Side-chain changes in a nanobody against a Staphylococcus acetyltransferase

Target, an acetyltransferase from Staphylococcus: MKIERITPDEAINLYHCMKKIDQESQYMLYLPDERTFESPNLYQDLAENYYIGVKQNDNTIVGYLSVHISEIKKIKHIGYIHTGLMEDFHQQGFATKMFNESIQWAMSRGLRRLELTVITYNSPAINFYEKIGFKIEGIKRESVYMDGLYHDELYMAKLLEGQMSEVIESI

Starting nanobody, numbered sequentially along the chain: QVQLQESGGGLVQAGGSLRLSCAVSGITFSENVMYWYRQAPGKQRELVAIILVRGGATYADSAKGRFTISRDNTKNTVYLQMDNLKPEDTAVYYCNAFDGTNPYWGQGTQVTVSS

Folding the sequences together gives this model.
């Protein structure tokens, strides 16, 4: 097992991983059969964004983490995280390894903030995010519709020890 | 066998206070996020407060500034301190935990706030 960047050439392998996780978990936004290879365009996404994966020796992807950064200058210090891990690979430290690598990358890139949302009843994920230093910032009301009900998410974020000096703003 | 037992509800005048307790057994309490929900007659159950394993907490808008969630891992108990109660806080209050993907609910405790 290895933790390393996912390249655009691996788009189909990532797609199979994402689709498997959609089928395993009610916490993912996509319904089990909703995701297709053409939408979203994973090749373009991989070319434009940071992706890291848990790979088997044959390069099968079994987990992923992405950091999306806006080109808008006022918010380019923020990384938005999406992540998933196949059920059979839970409780083996792989999520921790992906996050640790991504945090180091984010700090080296000069990001000051990582953020995510998580469904309020996904207790294992919330517990994990708190353990690695994410804090609750609020409730995103009725952001997921599932099984005839509207569900809330938590906004969570981790502030990074910045590489930037504090800037004294001019008037 | 997971059990959640709420207590501390009752009748109180508007502006008063109550402290709800929820004793938890059958799960590793110290490793679980704990939740308070409430359900008024004719309404859907709504989230009131969340407390994380390491003590981070957040509240629904209706509870902010008036309610405080806390936990005591030595007693396997989660609390909801409710201050400045209003008639619209009248509801059955439920504590809740998730174990992986399975929710666990208590039986609820009635809170009634009279004007």
């Amino acid at each position: 097992m290895k933790i390393e960047r996912i390249t655009p050439d691996e788009a189909i392998n990532l797609y199979h991983c994402m689709k498997k996780i959609d089928q395993e978990s009610q916490y993912m936004l996509y319904l089990p059969d909703e995701r297709t290879f053409e939408s979203p365009n994973l090749y373009q996404d991989l070319a434009e964004n940071y992706y890291i994966g848990v790979k088997q020796n044959d390069n099968t992807i079994v987990g992923y983490l992405s950091v999306h950064i806006s080109e808008i200058k006022k918010i380019k210090h923020i990384g938005y995280i999406h992540t998933g891990l196949m059920e059979d690979f839970h409780q083996q430290g792989f999520a921790t390894k992906m996050f640790n690598e991504s945090i180091q990358w984010a700090m080296s890139r000069g990001l000051r903030r990582l953020e995510l949302t998580v469904i309020t009843y996904n207790s294992p994920a919330i517990n994990f995010y708190e353990k690695i230093g994410f804090k609750i910032e609020g409730i995103k009301r009725e952001s997921v519709y599932m099984d005839g009900l509207y569900h809330d998410e938590l906004y969570m974020a981790k502030l990074l020890e910045g590489q930037m000096s504090e800037v004294i703003e001019s008037i | 066998q997971v059990q959640l037992q709420e207590s501390g509800g009752g009748l109180v005048q508007a502006g008063g206070s109550l402290r709800l307790s929820c004793a938890v057994s059958g799960i590793t309490f110290s490793e679980n996020v704990m939740y308070w929900y409430r359900q008024a007659p004719g309404k859907q159950r709504e989230l009131v407060a969340i407390i994380l394993v390491r003590g981070g907490a957040t509240y629904a808008d209706s509870a902010k500034g008036r309610f405080t969630i806390s936990r005591d891992n030595t007693k396997n108990t989660v609390y909801l301190q409710m201050d400045n109660l209003k008639p619209e806080d009248t509801a059955v209050y439920y504590c809740n935990a998730f174990d992986g993907t399975n929710p666990y609910w208590g039986q609820g405790t009635q809170v009634t706030v009279s004007s």

Every structure and outcome here comes from a prediction model's reading of the interface, not from laboratory measurement.

The first mutant carries V33->I in CDR1, where the binder's valine rests against the target's helical S123 and I126. The modelled interface improves, and this becomes the working design. I33 keeps those contacts and reaches the target's N127, probably because its extra carbon fills space along the helix. Elsewhere, binder Q44 hydrogen-bonds to the backbone of target Y150 and binder L47 meets target I139, while binder I50 leaves target T120.

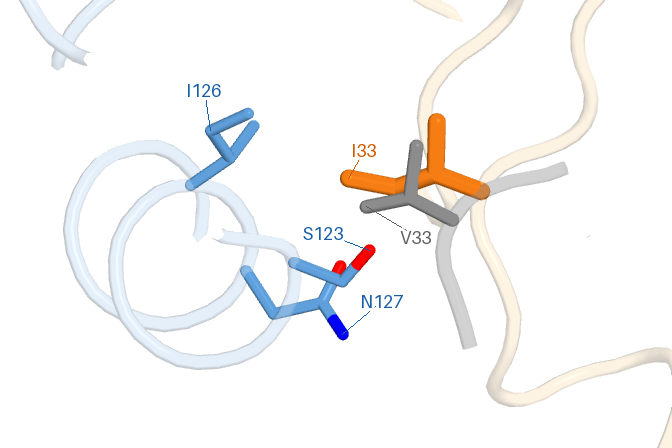
V33->I beside target S123, I126 and N127, with the old side chain gray, the new one orange and target residues blue. Only one of the repeated predictions is pictured each time, with dashes for its possible hydrogen bonds; a bond that most other predictions lack is treated as absent in the text.

Next, Y35->S in CDR1 is paired with T58->R in CDR2. The tyrosine lies against target T120 and hydrogen-bonds to its backbone, and the threonine contacts target I136 and I139. The result is a large predicted loss, with no reliable binding arrangement. Serine is probably too short to replace the tyrosine, and a long, charged arginine may fit poorly against isoleucines.

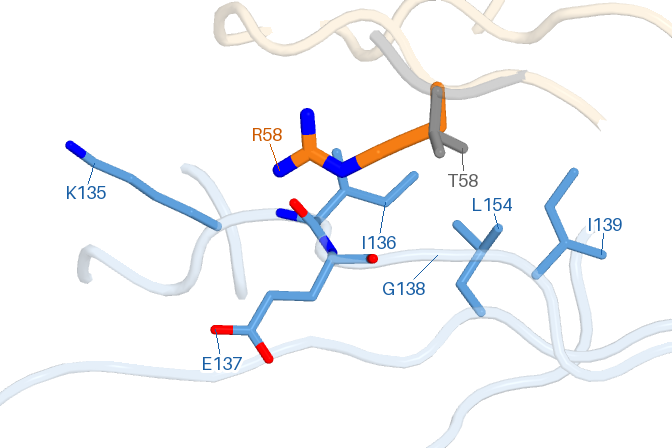
T58->R laid onto the earlier design's pose, near target I136, G138 and I139.

V53->T in CDR2 and F98->A in CDR3 alter residues whose backbones hydrogen-bond to target E130 and S123, respectively. This mutant is a poorer predicted binder. T53 still bonds to E130, and A98 keeps its bond and touches target Y121, but binder L52 loses target I126. That lost hydrophobic contact may explain the decline, though neither change is isolated.

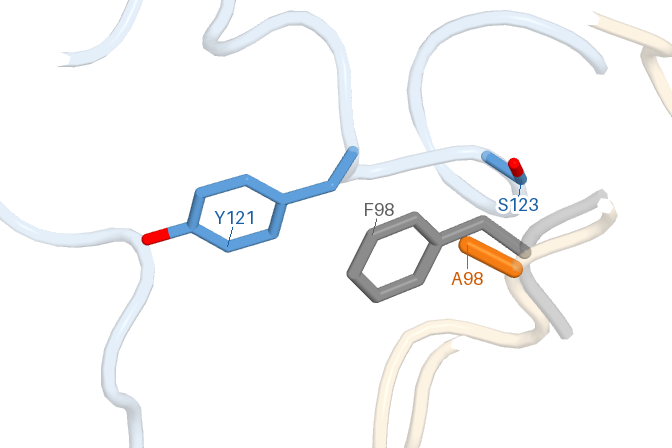
F98->A beside target Y121 and S123.

I33->L and Y35->D replace the CDR1 residues that meet the target's S123, I126 and N127 and its T120, respectively. The modelled interface deteriorates sharply, leaving the binder's placement uncertain. Leucine branches differently from isoleucine, and aspartate puts a short, charged group where a ring lay; either could be responsible.

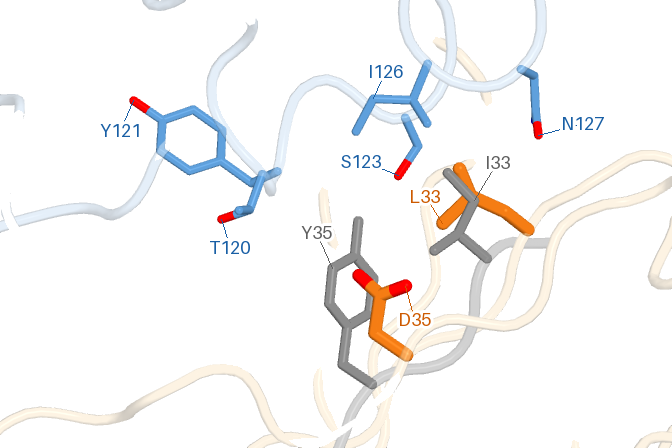
I33->L and Y35->D near target T120, S123, I126 and N127.

In CDR2, L52->A shortens a side chain lying against target I126, E130 and I136, while V53->L enlarges a residue whose backbone bonds to E130. A large predicted loss follows, and the model finds no convincing complex. Alanine plausibly leaves a gap between the target's helix and strand, although L53 may also contribute.

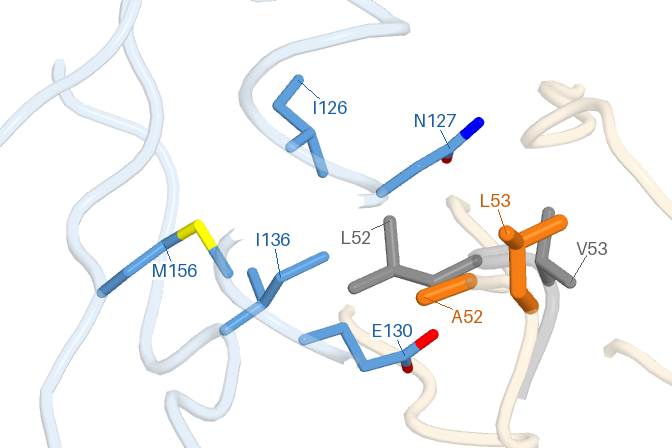
L52->A and V53->L near target I126, E130 and I136.

Y35->F removes only the hydroxyl from the binder residue that contacts target T120 and bonds to its backbone. The modelled interface deteriorates. The ring still meets T120, but the hydrogen bond is gone. This isolated change suggests that the hydroxyl matters, consistent with the losses in the serine and aspartate mutants.

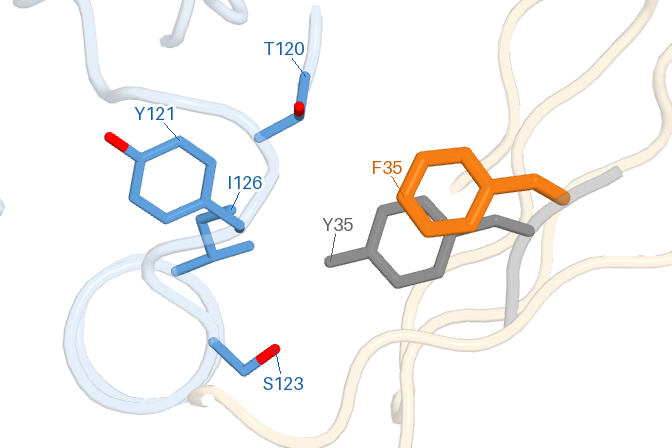
Y35->F beside target T120, Y121, S123 and I126.

R54->L and T58->A come together in CDR2. The arginine contacts target E130 and K131 and bonds to E130 through its backbone; the threonine sits on target I136 and I139. The pair gives a predicted gain and enters the working design. L54 keeps the bond and contact with E130, though not K131, and A58 adds target G138. A smaller residue may sit closer to the strand, and removing a positive charge near K131 may help, but the effects cannot be separated.

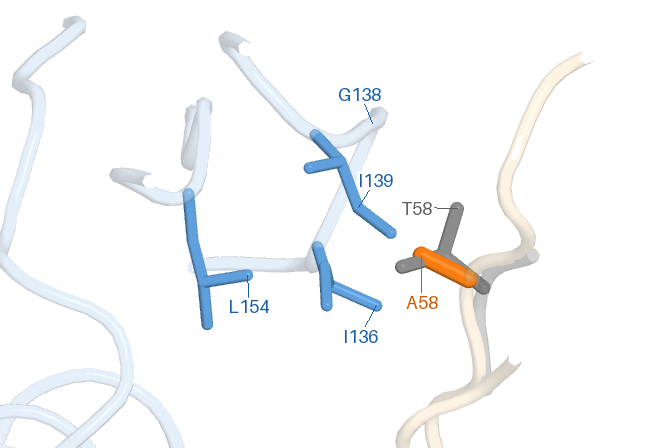
T58->A beside target I136, G138, I139 and L154.

F98->G strips the side chain from a CDR3 residue that now touches target Y121 and bonds through its backbone to target S123. Predicted binding is essentially unchanged, and the working design stands. Glycine keeps the bond and gives up Y121, so the ring appears to add little.

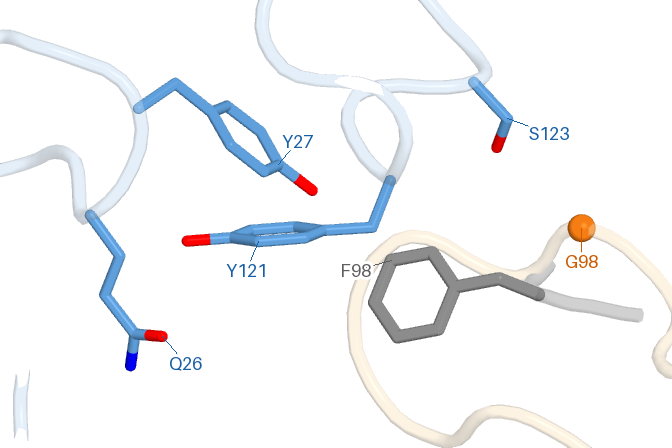
F98->G near target Q26, Y27, Y121 and S123.

Another mutant combines V53->H, G56->H, F98->W and G100->D. Binder V53 bonds through its backbone to target E130, and G56 grazes target E130 and I136. Binder F98 meets target Y121 and S123, and the G100 backbone bonds to target Y27 and S123. The combination is a much poorer predicted binder, without a dependable placement. The added bulk may crowd the interface or distort the loops, but no single cause is identifiable.

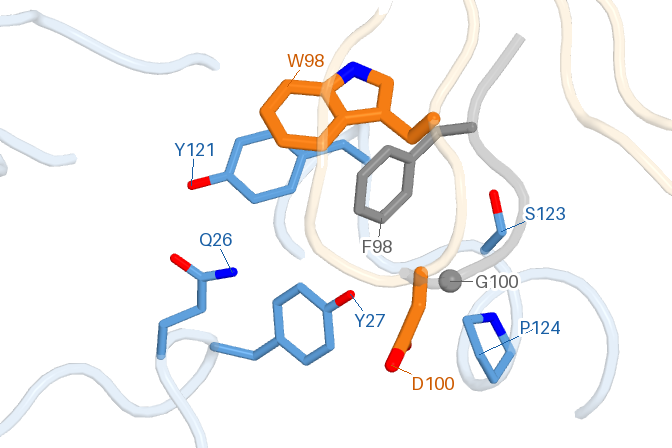
F98->W and G100->D near target Y27, Y121, S123 and P124.

A57->I changes a CDR2 residue that only brushes target I136, and N102->G a CDR3 residue with no lasting target contact. The modelled interface improves, and both changes are carried forward. The contacts do not explain why: I57 still only brushes I136, G102 makes no stable contact, and binder A58 loses target G138.

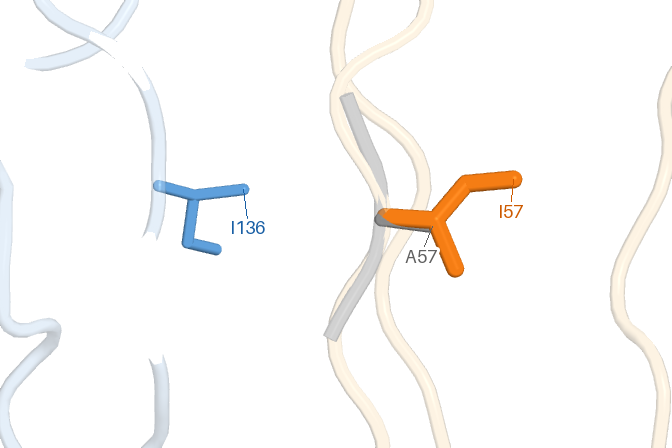
A57->I beside target I136.

L54->V, G55->E, I57->L and Y59->N all fall in or beside CDR2. Binder L54 lies against target E130, the L54 and G55 backbones bond to it, and I57 and Y59 skim target I136 and I139, respectively. The predicted loss is large. Those contacts all survive, and E55 even adds a salt bridge to target K135, so they offer no explanation. Replacing glycine may strain the turn.

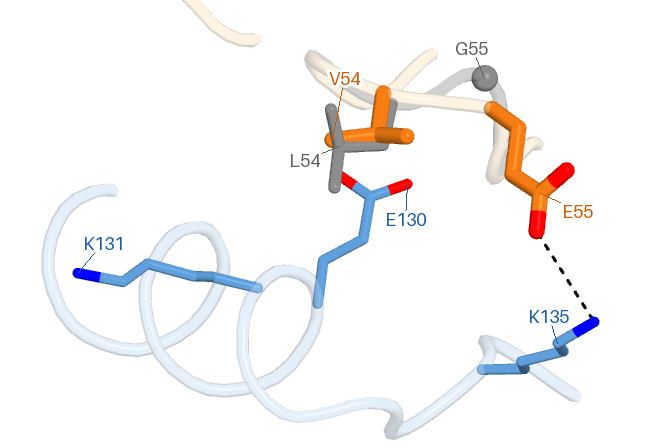
L54->V and G55->E near target E130, K131 and K135.

G100->D alone alters a CDR3 position that by now has no consistent target contact. The modelled interface stays about level, so the change is not retained. D100 just reaches target P124, apparently too lightly to matter.

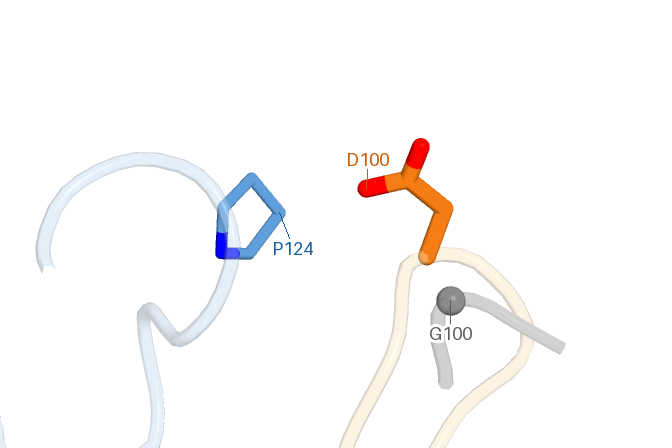
G100->D beside target P124.

L52->V shortens the binder residue spanning target I126, E130 and I136, and F98->V replaces a ring now only skimming target Y27, Y121 and S123. The modelled interface deteriorates markedly. V98 contacts S123 and bonds to it through its backbone, but V52 no longer reaches I126, and binder A58 loses I136. Since even glycine is tolerated at 98, the shortened 52 is the likelier cause.

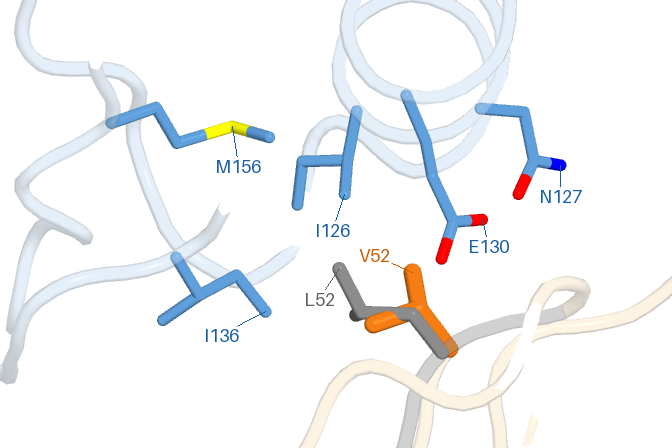
L52->V near target I126, E130 and I136.

L54->H and Y59->W put new rings where leucine contacts and backbone-bonds to target E130 and tyrosine lightly touches target I139. This is a far poorer predicted binder. Both positions keep their contacts, but binder G55 loses its backbone bond to E130, suggesting that one or both changes shift the CDR2 turn.

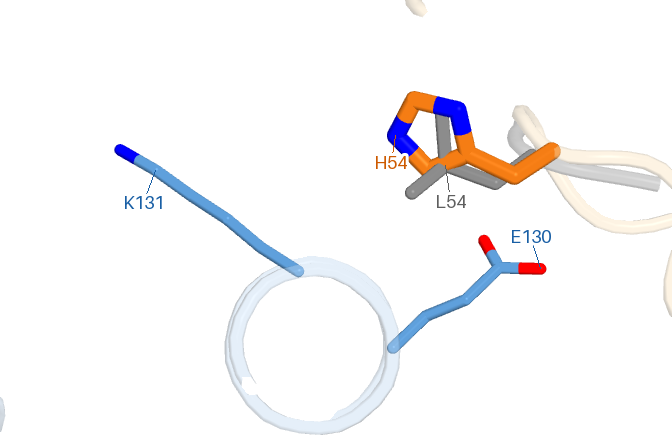
L54->H beside target E130 and K131.

I33->Y and L54->D replace the binder residues lying against the target's S123, I126 and N127 and its E130, respectively. Together they bring a large predicted loss, and no trustworthy complex emerges. Tyrosine may be too big to fit against the helix, and aspartate may repel E130.

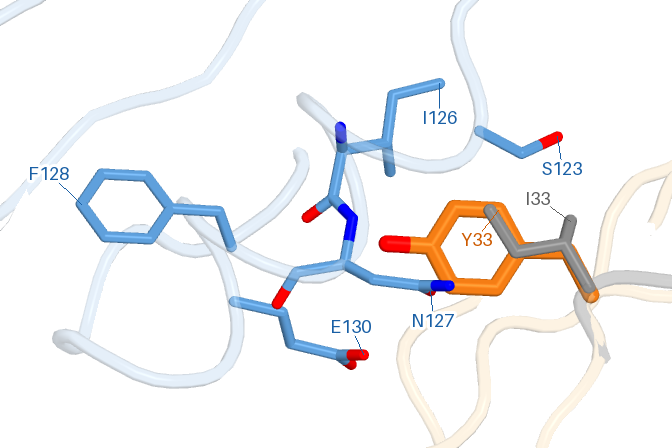
I33->Y laid onto the earlier design's pose, near target S123, I126, N127 and E130.

F98->G, D99->N, G100->D and P103->Q rework CDR3. The binder's F98 grazes target Y27, Y121 and S123, while the others lack persistent contacts. The outcome is a predicted gain, and this mutant becomes the working design. Q103 lies against target Y121 and hydrogen-bonds to its backbone and to S123. D100 rests on target P124, G98 brushes S123, and N99 brushes S123, P124 and N127. In the framework, binder Q44 settles against target Y150 and binder L47 against target T120. The glutamine's amide is a plausible contributor, since the changes at 98 and 100 are each neutral alone, but it is not isolated.

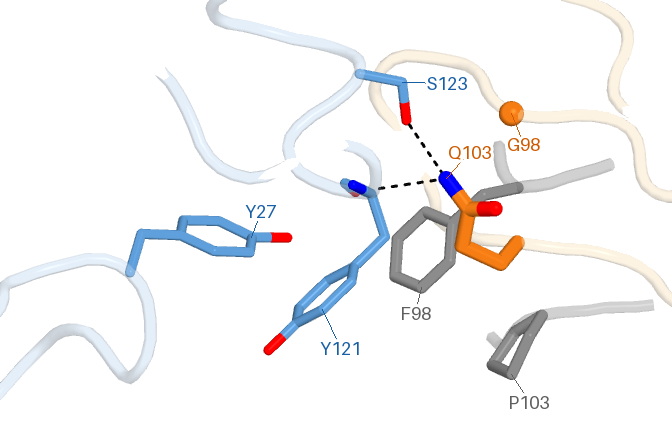
F98->G and P103->Q near target Y27, Y121 and S123.

N32->S and M34->L alter CDR1 residues that have no steady hold on the target. Predicted binding hardly moves, and neither change is kept. The new residues likewise form no stable contacts, and binder D100 loses target P124 at little apparent cost.

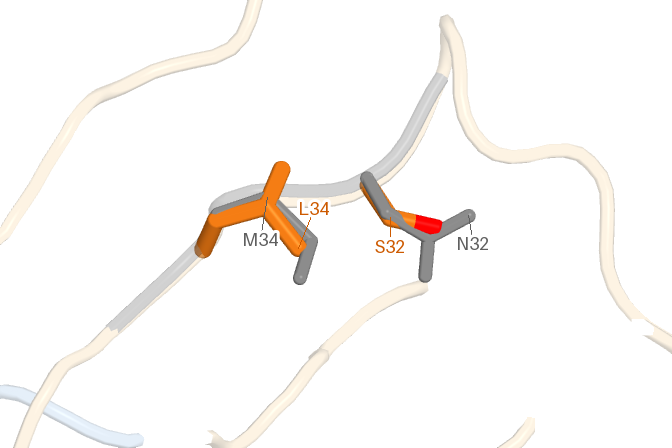
N32->S and M34->L, with no target residue close enough to be drawn.

The best design carries V33->I, R54->L, A57->I, T58->A, F98->G, D99->N, G100->D, N102->G and P103->Q. It is a far better predicted binder than the start, with a confidently modelled interface.

Final nanobody: QVQLQESGGGLVQAGGSLRLSCAVSGITFSENIMYWYRQAPGKQRELVAIILVLGGIAYADSAKGRFTISRDNTKNTVYLQMDNLKPEDTAVYYCNAGNDTGQYWGQGTQVTVSS

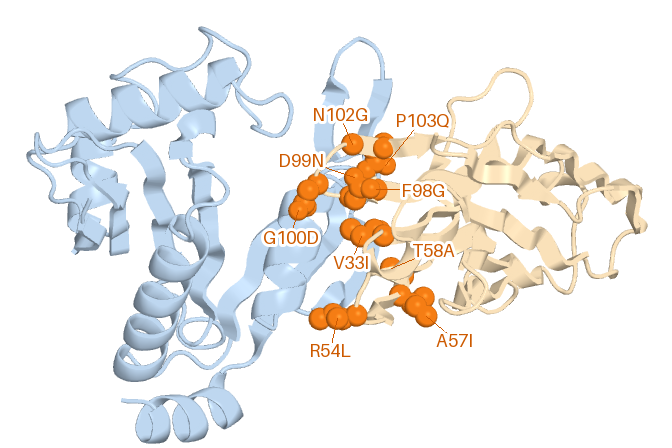
The final complex, with the target pale blue, the binder pale orange and side chains that differ from the start as orange spheres.

The predictions favor a binder that covers the target's I126 and I136 with fitted aliphatic side chains and hydrogen-bonds to the polar groups nearby. Isoleucine at binder position 33 suits the helix, and tyrosine at 35 supplies a ring and hydroxyl for target T120; these have the most direct support. Leucine at 52 spans helix and strand, while the backbone from 53 to 56 bonds to target E130. Leucine at 54, alanine at 58 and glutamine at 103, the last bonding to target Y121 and S123, are favored only as parts of combined changes. Binder framework residues complete the interface: Q44 meets target L149 and Y150, L47 meets T120 and I139, I50 meets L154, and D61 forms a salt bridge with R141. Position 98 appears to need no side chain.

The predictions argue against removing the hydroxyl at 35 and, less directly, against shortening 52, placing a ring at 33, a large charged residue at 58 or an acid at 54, and replacing the glycines at 55 and 56.